Scientist: The target is an acylphosphatase from Roseobacteraceae: MKARVTGRVQGVAFRAWTRSRADRLGLSGWVCNEDNGSVSALFDGQKGAVLAMIDELWEGPGAASVLDVQTEMVPHDDALSGFYIRY

The starting nanobody, numbered sequentially along its chain, is: QVQLVESGGGLVQAGGSLRLSCAASGITISDYAMGWYRQAPGKERELVAGILSFSGRTYYADSVKGRFTISRDNAKNTVYLQMNSLKPEDTAVYYCAAKSVLDGGYTYWGQGTQVTVSS

Modelled complex:
């Protein structure tokens, strides 16, 4: 599942926080800052864990202020391994 | 048709308390990440507090931790914000939000309730 997170979400350790939570949930994928100030991510793994991760994105780290989380279902990719911050 | 109706705002002296309510219709609040946001004049809308839909875990902006408490009553389909030790800096319009964790990720907003904290 792809996600796009808007609000005050860059410069607040959002990507590191996301990686830590995704690792704990056993998810593969990536998280990336976008030029327009949003954060995008891909989460691949167990359906229950993906939904829990999307739920977690509404919280964010303590310095963040999340206004919206938009999601899109995407096909599973067996080539994904681990969870990375992408630049 | 989704409606979120906030109530409980008003004028209060610094150090006082208010309890905001958000009555929801057209959704079941336990299926949504519920939250409170606020916006002061000339400022961006900011997170105050939220409850995650699946875990039920609560989270707060640093500026309100220890003073505000979010809760929900699923039987009444209502979310609350207990605001204690209010400061003039808490003056804002407070909005209830219902946030989808399902495909699409849409947010529903209430019309807001004014909270004014006087010195």
């Amino acid at each position: 599942m792809k996600a796009r997170v808007t609000g005050r979400v860059q410069g607040v350790a959002f990507r590191a926080w996301t990686r830590s939570r995704a690792d704990r949930l056993g998810l593969s994928g990536w998280v990336c800052n976008e030029d327009n100030g949003s954060v995008s991510a891909l989460f691949d793994g167990q359906k229950g864990a993906v939904l829990a991760m999307i739920d977690e994105l509404w919280e964010g780290p303590g310095a963040a202020s999340v206004l919206d989380v938009q999601t899109e279902m995407v096909p599973h990719d067996d080539a994904l391994s681990g969870f990375y911050i992408r630049y | 048709q989704v409606q979120l109706v906030e109530s409980g705002g008003g004028l209060v002296q610094a150090g006082g308390s208010l309890r905001l309510s958000c009555a929801a219709s057209g959704i079941t609040i336990s299926d949504y990440a519920m939250g409170w946001y606020r916006q002061a004049p000339g400022k961006e809308r900011e997170l105050v507090a939220g409850i995650l839909s699946f875990s039920g875990r609560t989270y707060y902006a640093d500026s309100v931790k220890g003073r505000f408490t979010i809760s929900r009553d699923n039987a009444k389909n209502t979310v609350y914000l207990q605001m204690n030790s209010l400061k003039p800096e808490d003056t804002a319009v407070y909005y209830c939000a219902a946030k989808s964790v399902l495909d699409g990720g849409y947010t529903y907003w209430g019309q807001g309730t004014q909270v004014t904290v006087s010195s």

All structures and binding outcomes here are predicted from modeled complexes, not measured.

Would Leu52Lys in CDR2 with Asp103Pro in CDR3 be worth keeping?

Colleague: Yes, predicted binding improves, and this mutant becomes the baseline. Leu52 rests against the target's Asp55 and Glu56. Lysine suits that acidic helix, forming salt bridges with Glu56 and Glu59 and a hydrogen bond to the Asp55 backbone. Asp103 only grazes target Thr71, whereas proline packs against Met1 and Met73. A few contacts elsewhere disappear, and either replacement could account for the gain.

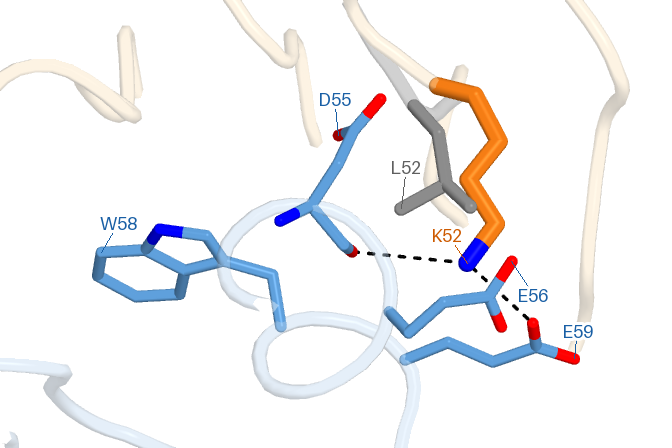
Leu52Lys, with the old side chain gray, the new one orange, and target Asp55, Glu56, Trp58 and Glu59 blue. In every panel, a dashed line is a polar contact in that particular model; some don't hold up in repeat predictions, and the text doesn't count them.

Scientist: What happens when the binder carries Phe54Gly in CDR2 and Leu102Ile in CDR3?

Colleague: Binding probably deteriorates sharply, and no reliable pose emerges. In the baseline, Phe54 covers target Leu51, Ala52 and Asp55, while Leu102 also touches Leu51. Glycine removes the ring and isoleucine branches nearer the backbone, so either might disturb this hydrophobic contact.

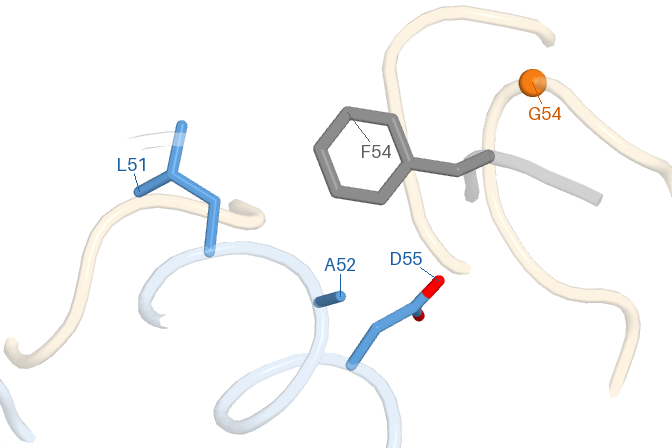
Phe54Gly overlaid on the baseline pose, beside target Leu51, Ala52 and Asp55.

Scientist: Do Leu102Tyr and Thr107Tyr, both in CDR3, reduce affinity?

Colleague: Yes, predicted affinity falls greatly. Leu102 contacts target Leu51 and bonds to Thr71 through its backbone, while Thr107 only brushes Trp58 and Asp68. Two large rings may crowd the loop, but without a dependable pose that remains a guess.

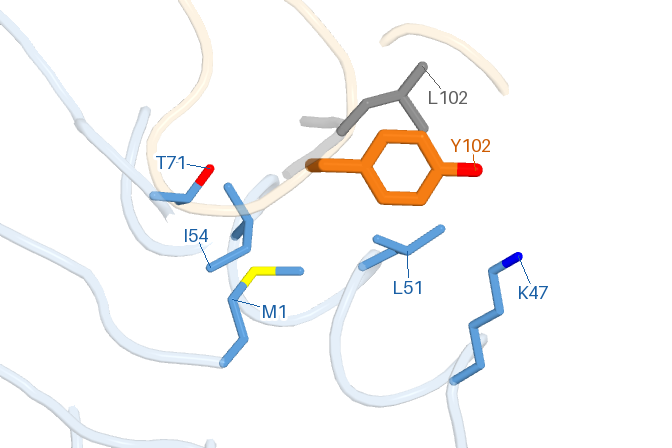
Leu102Tyr overlaid on the baseline pose, near target Met1, Leu51, Ile54 and Thr71.

Scientist: Summarise the consequence of Ser53Arg in CDR2.

Colleague: Enhanced binding is predicted, so Arg53 joins the baseline. Both residues make the same backbone hydrogen bond to target Asp55, so contacts don't explain the gain. Extra positive charge near the acidic helix may help.

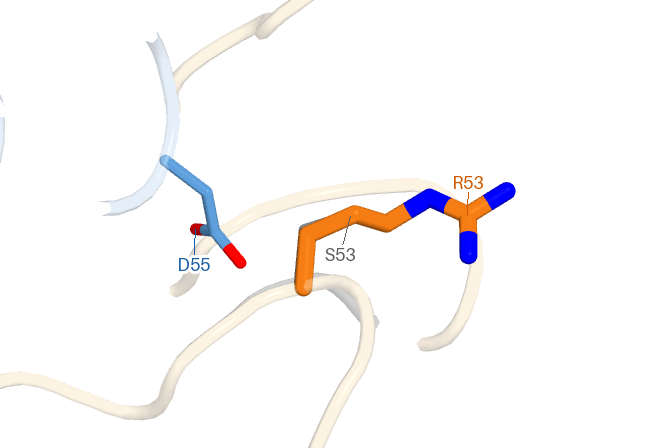
Ser53Arg beside target Asp55.

Scientist: Would Arg53Ser with Phe54Lys be worth adopting?

Colleague: No, modeled binding declines steeply. Serine keeps the backbone bond to target Asp55 and adds another hydrogen bond there. Lysine, however, gives up the ring's packing on Leu51 and Ala52 and hardly reaches Asp55. The binder's framework Arg45 also leaves target Leu67. Lost packing plausibly adds to the cost of undoing Arg53.

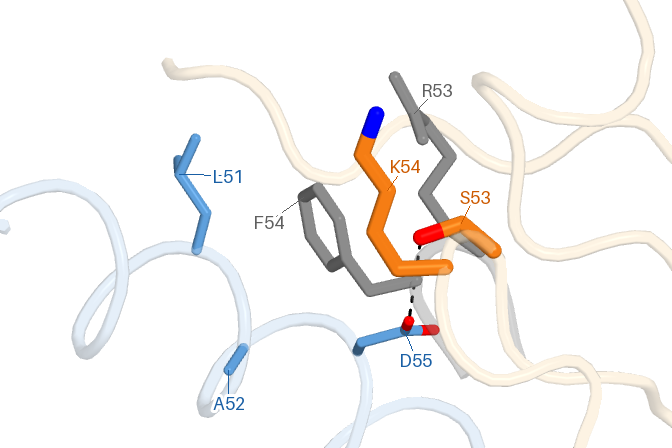
Phe54Lys and Arg53Ser beside target Leu51, Ala52 and Asp55.

Scientist: What happens with Arg53Ser and Leu102Arg?

Colleague: Binding probably weakens. The backbone bonds to target Asp55 and Thr71 survive, but Arg102 lacks leucine's contact with Leu51. Reverting position 53 could explain the decline by itself.

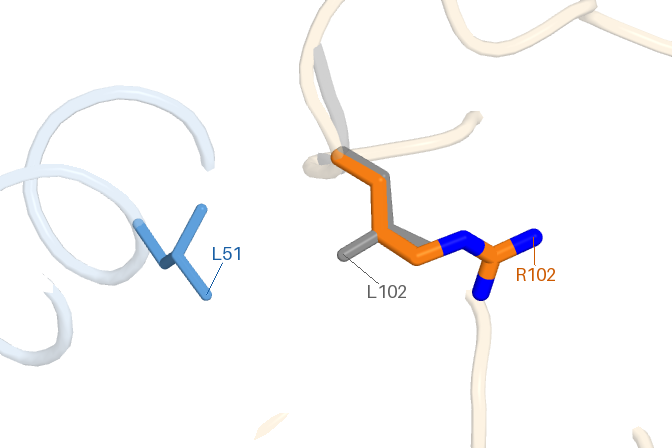
Leu102Arg near target Leu51.

Scientist: Do Lys52Leu and Phe54Arg lower affinity?

Colleague: Yes, by a wide margin in the prediction. Leucine still touches target Asp55 but cannot form the salt bridges to Glu56 and Glu59. Arg54 retains contact with Leu51 and Ala52 but stops packing on Asp55, and the binder's Leu102 leaves Leu51. New polar contacts from the binder's Tyr37, Arg57 and Tyr59 apparently don't compensate.

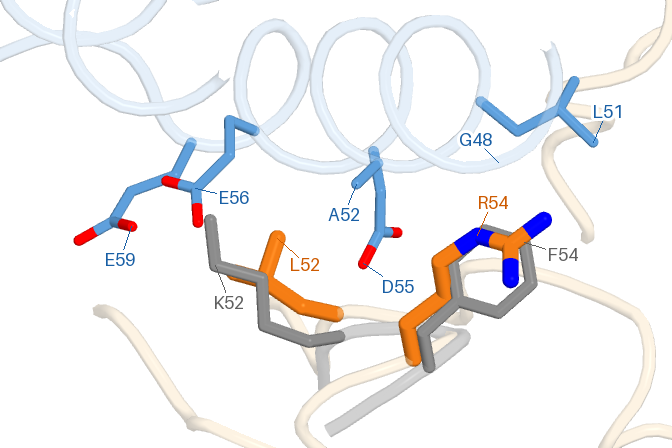
Phe54Arg and Lys52Leu near target Leu51, Ala52, Asp55, Glu56 and Glu59.

Scientist: Sum up Lys52Arg together with Lys99Ile in CDR3.

Colleague: Much reduced binding is expected, with no trustworthy pose. Lys52 bridges to the target's glutamates but lies near its Arg21, where a bulkier positive group might fit poorly. Lys99 lies against target Trp58, which the shorter, branched isoleucine might fail to reach. Either could be responsible.

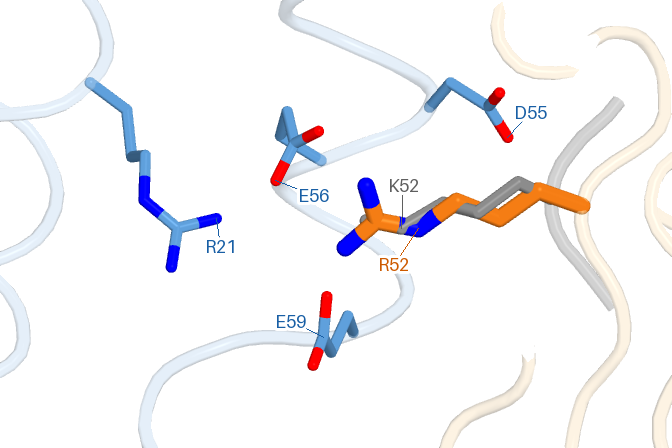
Lys52Arg overlaid on the baseline pose, among target Arg21, Asp55, Glu56 and Glu59.

Scientist: Would Tyr59Trp in CDR2 be worth keeping?

Colleague: No, computed binding is far poorer. Both rings pack against target Trp58 and Glu59, so the contacts don't account for it. The larger indole may fit less comfortably.

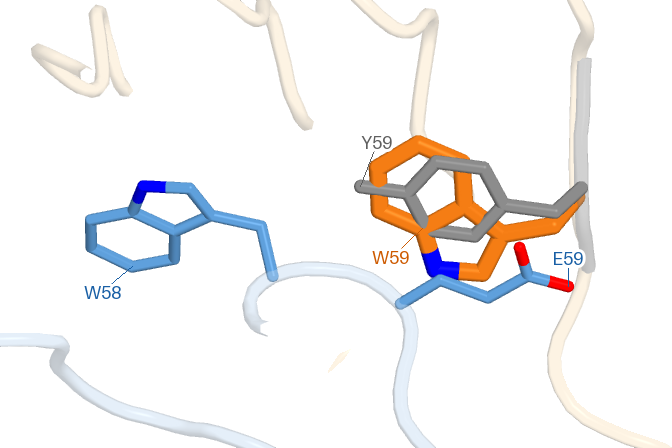
Tyr59Trp beside target Trp58 and Glu59.

Scientist: How does binding respond to Arg53Gln with Pro103Thr?

Colleague: It probably deteriorates considerably. Gln53 keeps the backbone bond to target Asp55 but carries no charge. Threonine retains proline's contact with target Met73 and loses Met1. Weaker electrostatic attraction and thinner hydrophobic packing may both contribute.

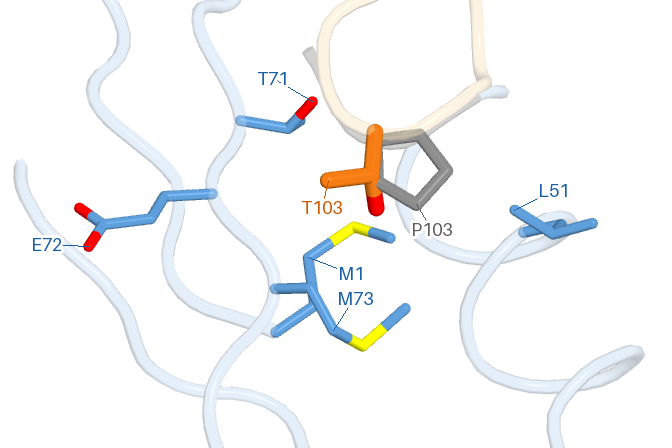
Pro103Thr near target Met1, Leu51, Thr71, Glu72 and Met73.

Scientist: Does Tyr59Lys reduce affinity?

Colleague: Yes, the predicted drop is large. Lysine hydrogen-bonds to the target backbone at Glu59, Pro61 and Ala64 and packs against Glu59 and Gly62, but abandons Trp58. Even with further contacts gained elsewhere, those bonds seem a poor substitute for tyrosine's fit.

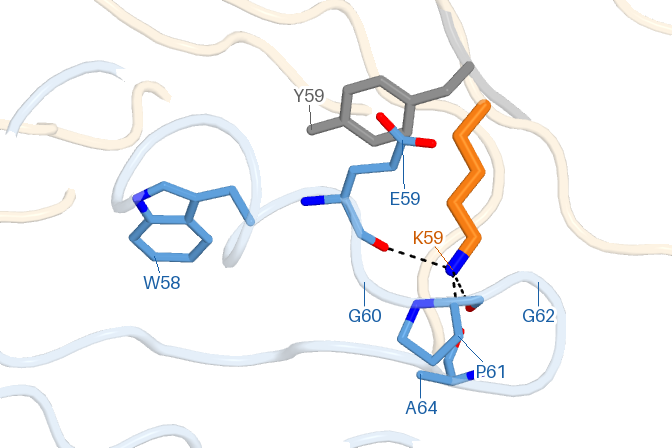
Tyr59Lys near target Trp58, Glu59, Pro61, Gly62 and Ala64.

Scientist: Summarise the effect of Tyr59Gln.

Colleague: Greatly reduced binding is predicted, and the pose is uncertain. Glutamine can hydrogen-bond, but presumably cannot replace the flat surface tyrosine lays against target Trp58 and Glu59.

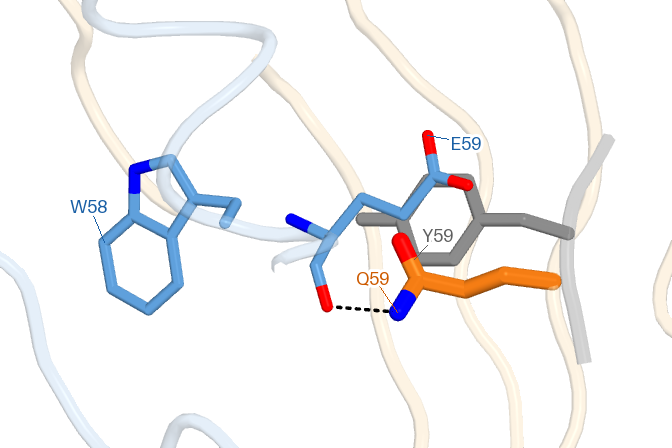
Tyr59Gln beside target Trp58 and Glu59.

Scientist: Would Gly105Leu in CDR3 be worth adopting?

Colleague: Not especially; predicted binding barely changes, so the baseline stands. Glycine skims target Thr71, and leucine finds no consistent partner. The binder's Pro103 trades target Met1 for Leu51, while its Leu102 loses both Leu51 and Thr71, suggesting that the loop shifts without benefit.

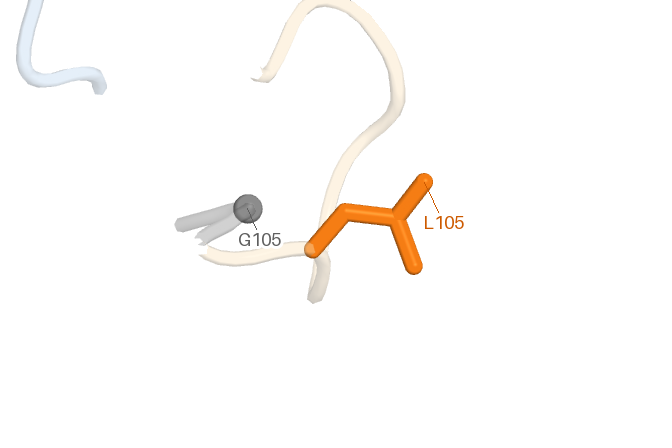
Gly105Leu, with no target residue close enough to draw.

Scientist: What happens with Tyr59Glu?

Colleague: Binding probably falls off badly, and no convincing pose remains. The ring that meets target Trp58 is gone, and a negative charge near the target's own Glu59 could add repulsion.

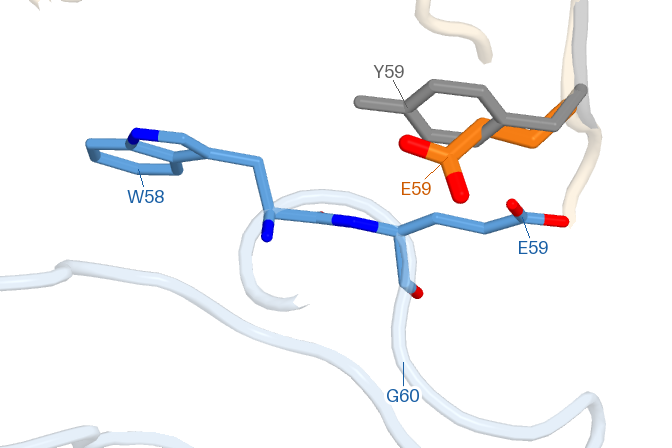
Tyr59Glu overlaid on the baseline pose, beside target Trp58, Glu59 and Gly60.

Scientist: Does Pro103Ile reduce affinity?

Colleague: No, it raises predicted affinity and enters the baseline. Proline touches target Met1 and Met73. Isoleucine keeps both and adds Val50, Leu51, Thr71 and Glu72, apparently filling a largely hydrophobic patch between helix and strand. The binder's Leu102 releases Leu51, while its framework Tyr37 regains a hydrogen bond to the target's Val66 backbone.

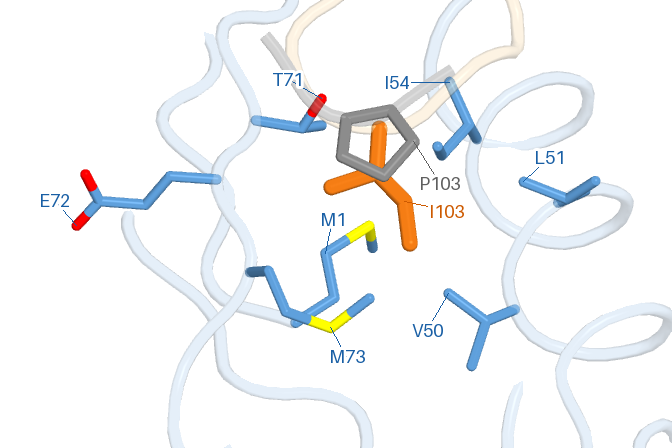
Pro103Ile among target Met1, Val50, Leu51, Thr71, Glu72 and Met73.

Scientist: Sum up Lys99Pro with Ser100Phe in CDR3.

Colleague: Far weaker binding is expected, without a reliable pose. Both original residues engage target Trp58, Lys99 by packing and Ser100 through a backbone hydrogen bond. Proline restricts the backbone and phenylalanine adds bulk, so either might distort this part of the loop.

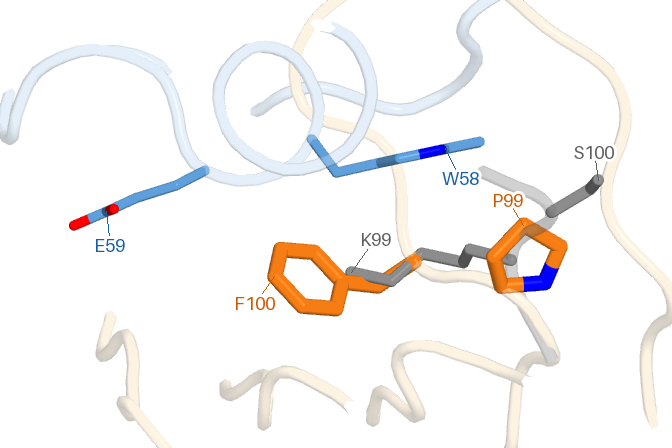
Ser100Phe and Lys99Pro overlaid on the baseline pose, beside target Trp58 and Glu59.

Scientist: Would Lys99Arg with Leu102Glu be worth keeping?

Colleague: Yes, modeled binding improves, and both join the baseline. Arg99 packs against target Trp58 as lysine does, and Glu102 keeps the backbone bond to Thr71, though the binder's Ile103 stops touching that residue. Arginine's flat, charged end may suit the indole, and position 102 already lacks its Leu51 contact. Still, no new contact explains the gain, and neither replacement is tested alone.

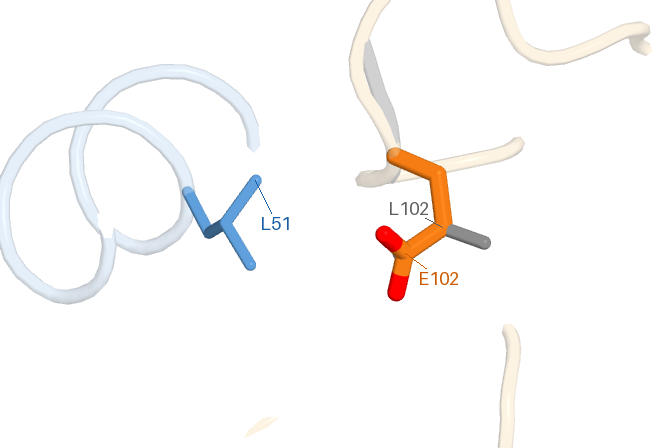
Leu102Glu near target Leu51.

Scientist: What happens to binding with Tyr59Asn?

Colleague: It probably declines. In this baseline tyrosine packs only against target Glu59, as does asparagine. However, the binder's Lys52 loses its salt bridge to target Glu56 and its bond to the Asp55 backbone, gaining only packing against Glu56. Tyrosine may help hold CDR2 in position.

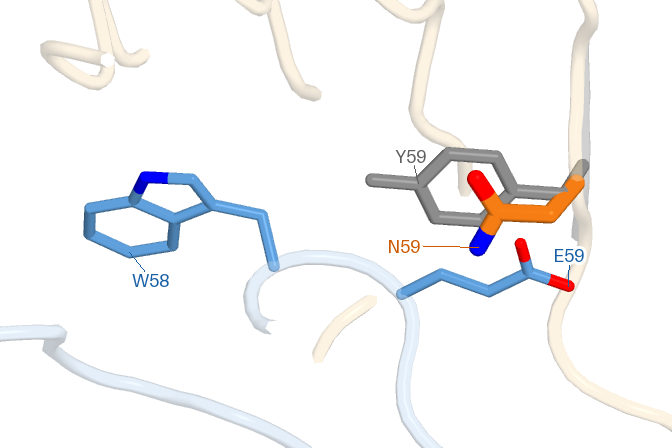
Tyr59Asn beside target Trp58 and Glu59.

Scientist: Which design is best overall?

Colleague: The one carrying Leu52Lys, Ser53Arg, Lys99Arg, Leu102Glu and Asp103Ile. It is predicted to bind far better than the start, with a confidently modeled interface.

Its sequence is: QVQLVESGGGLVQAGGSLRLSCAASGITISDYAMGWYRQAPGKERELVAGIKRFSGRTYYADSVKGRFTISRDNAKNTVYLQMNSLKPEDTAVYYCAARSVEIGGYTYWGQGTQVTVSS

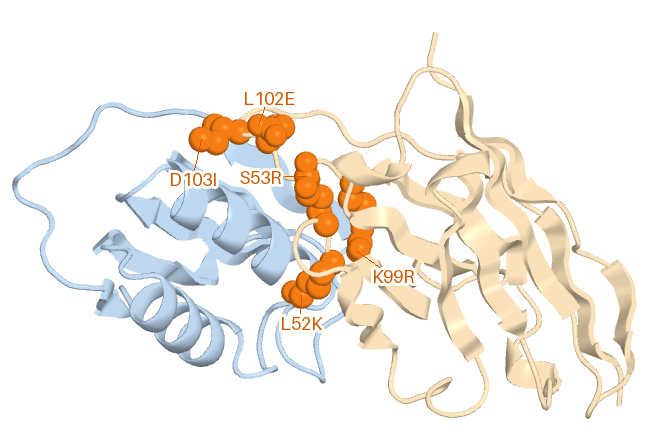
The final complex, with the target pale blue, the binder pale orange, and side chains differing from the start as orange spheres.

Scientist: What does this target want from a binder?

Colleague: The predictions favor a positively charged CDR2 facing the target's acidic helix, with Lys52 bridging to Glu56 and Glu59, Arg57 to Glu59, and arginine at 53. They also favor hydrophobic packing: the binder's Phe54 over target Leu51 and Ala52, and its Ile103 against Met1, Val50, Leu51 and Met73. Binder position 59 prefers tyrosine to every alternative tried, and position 99 appears to suit a long, basic side chain against target Trp58.

The binder's backbone supplies hydrogen bonds from positions 53 and 54 to target Asp55, from 100 to Trp58, and from 102 and 104 to Thr71. Its framework Tyr37, Arg45 and Leu47 hold the target's Ser65 to Leu67 stretch.

The predictions argue against replacing the binder's Tyr59 and, less certainly because those changes come in pairs, against removing Phe54, losing the charges at 52 and 53, or putting proline or large rings at 99, 100, 102 or 107. Leucine at 105 offers no predicted benefit.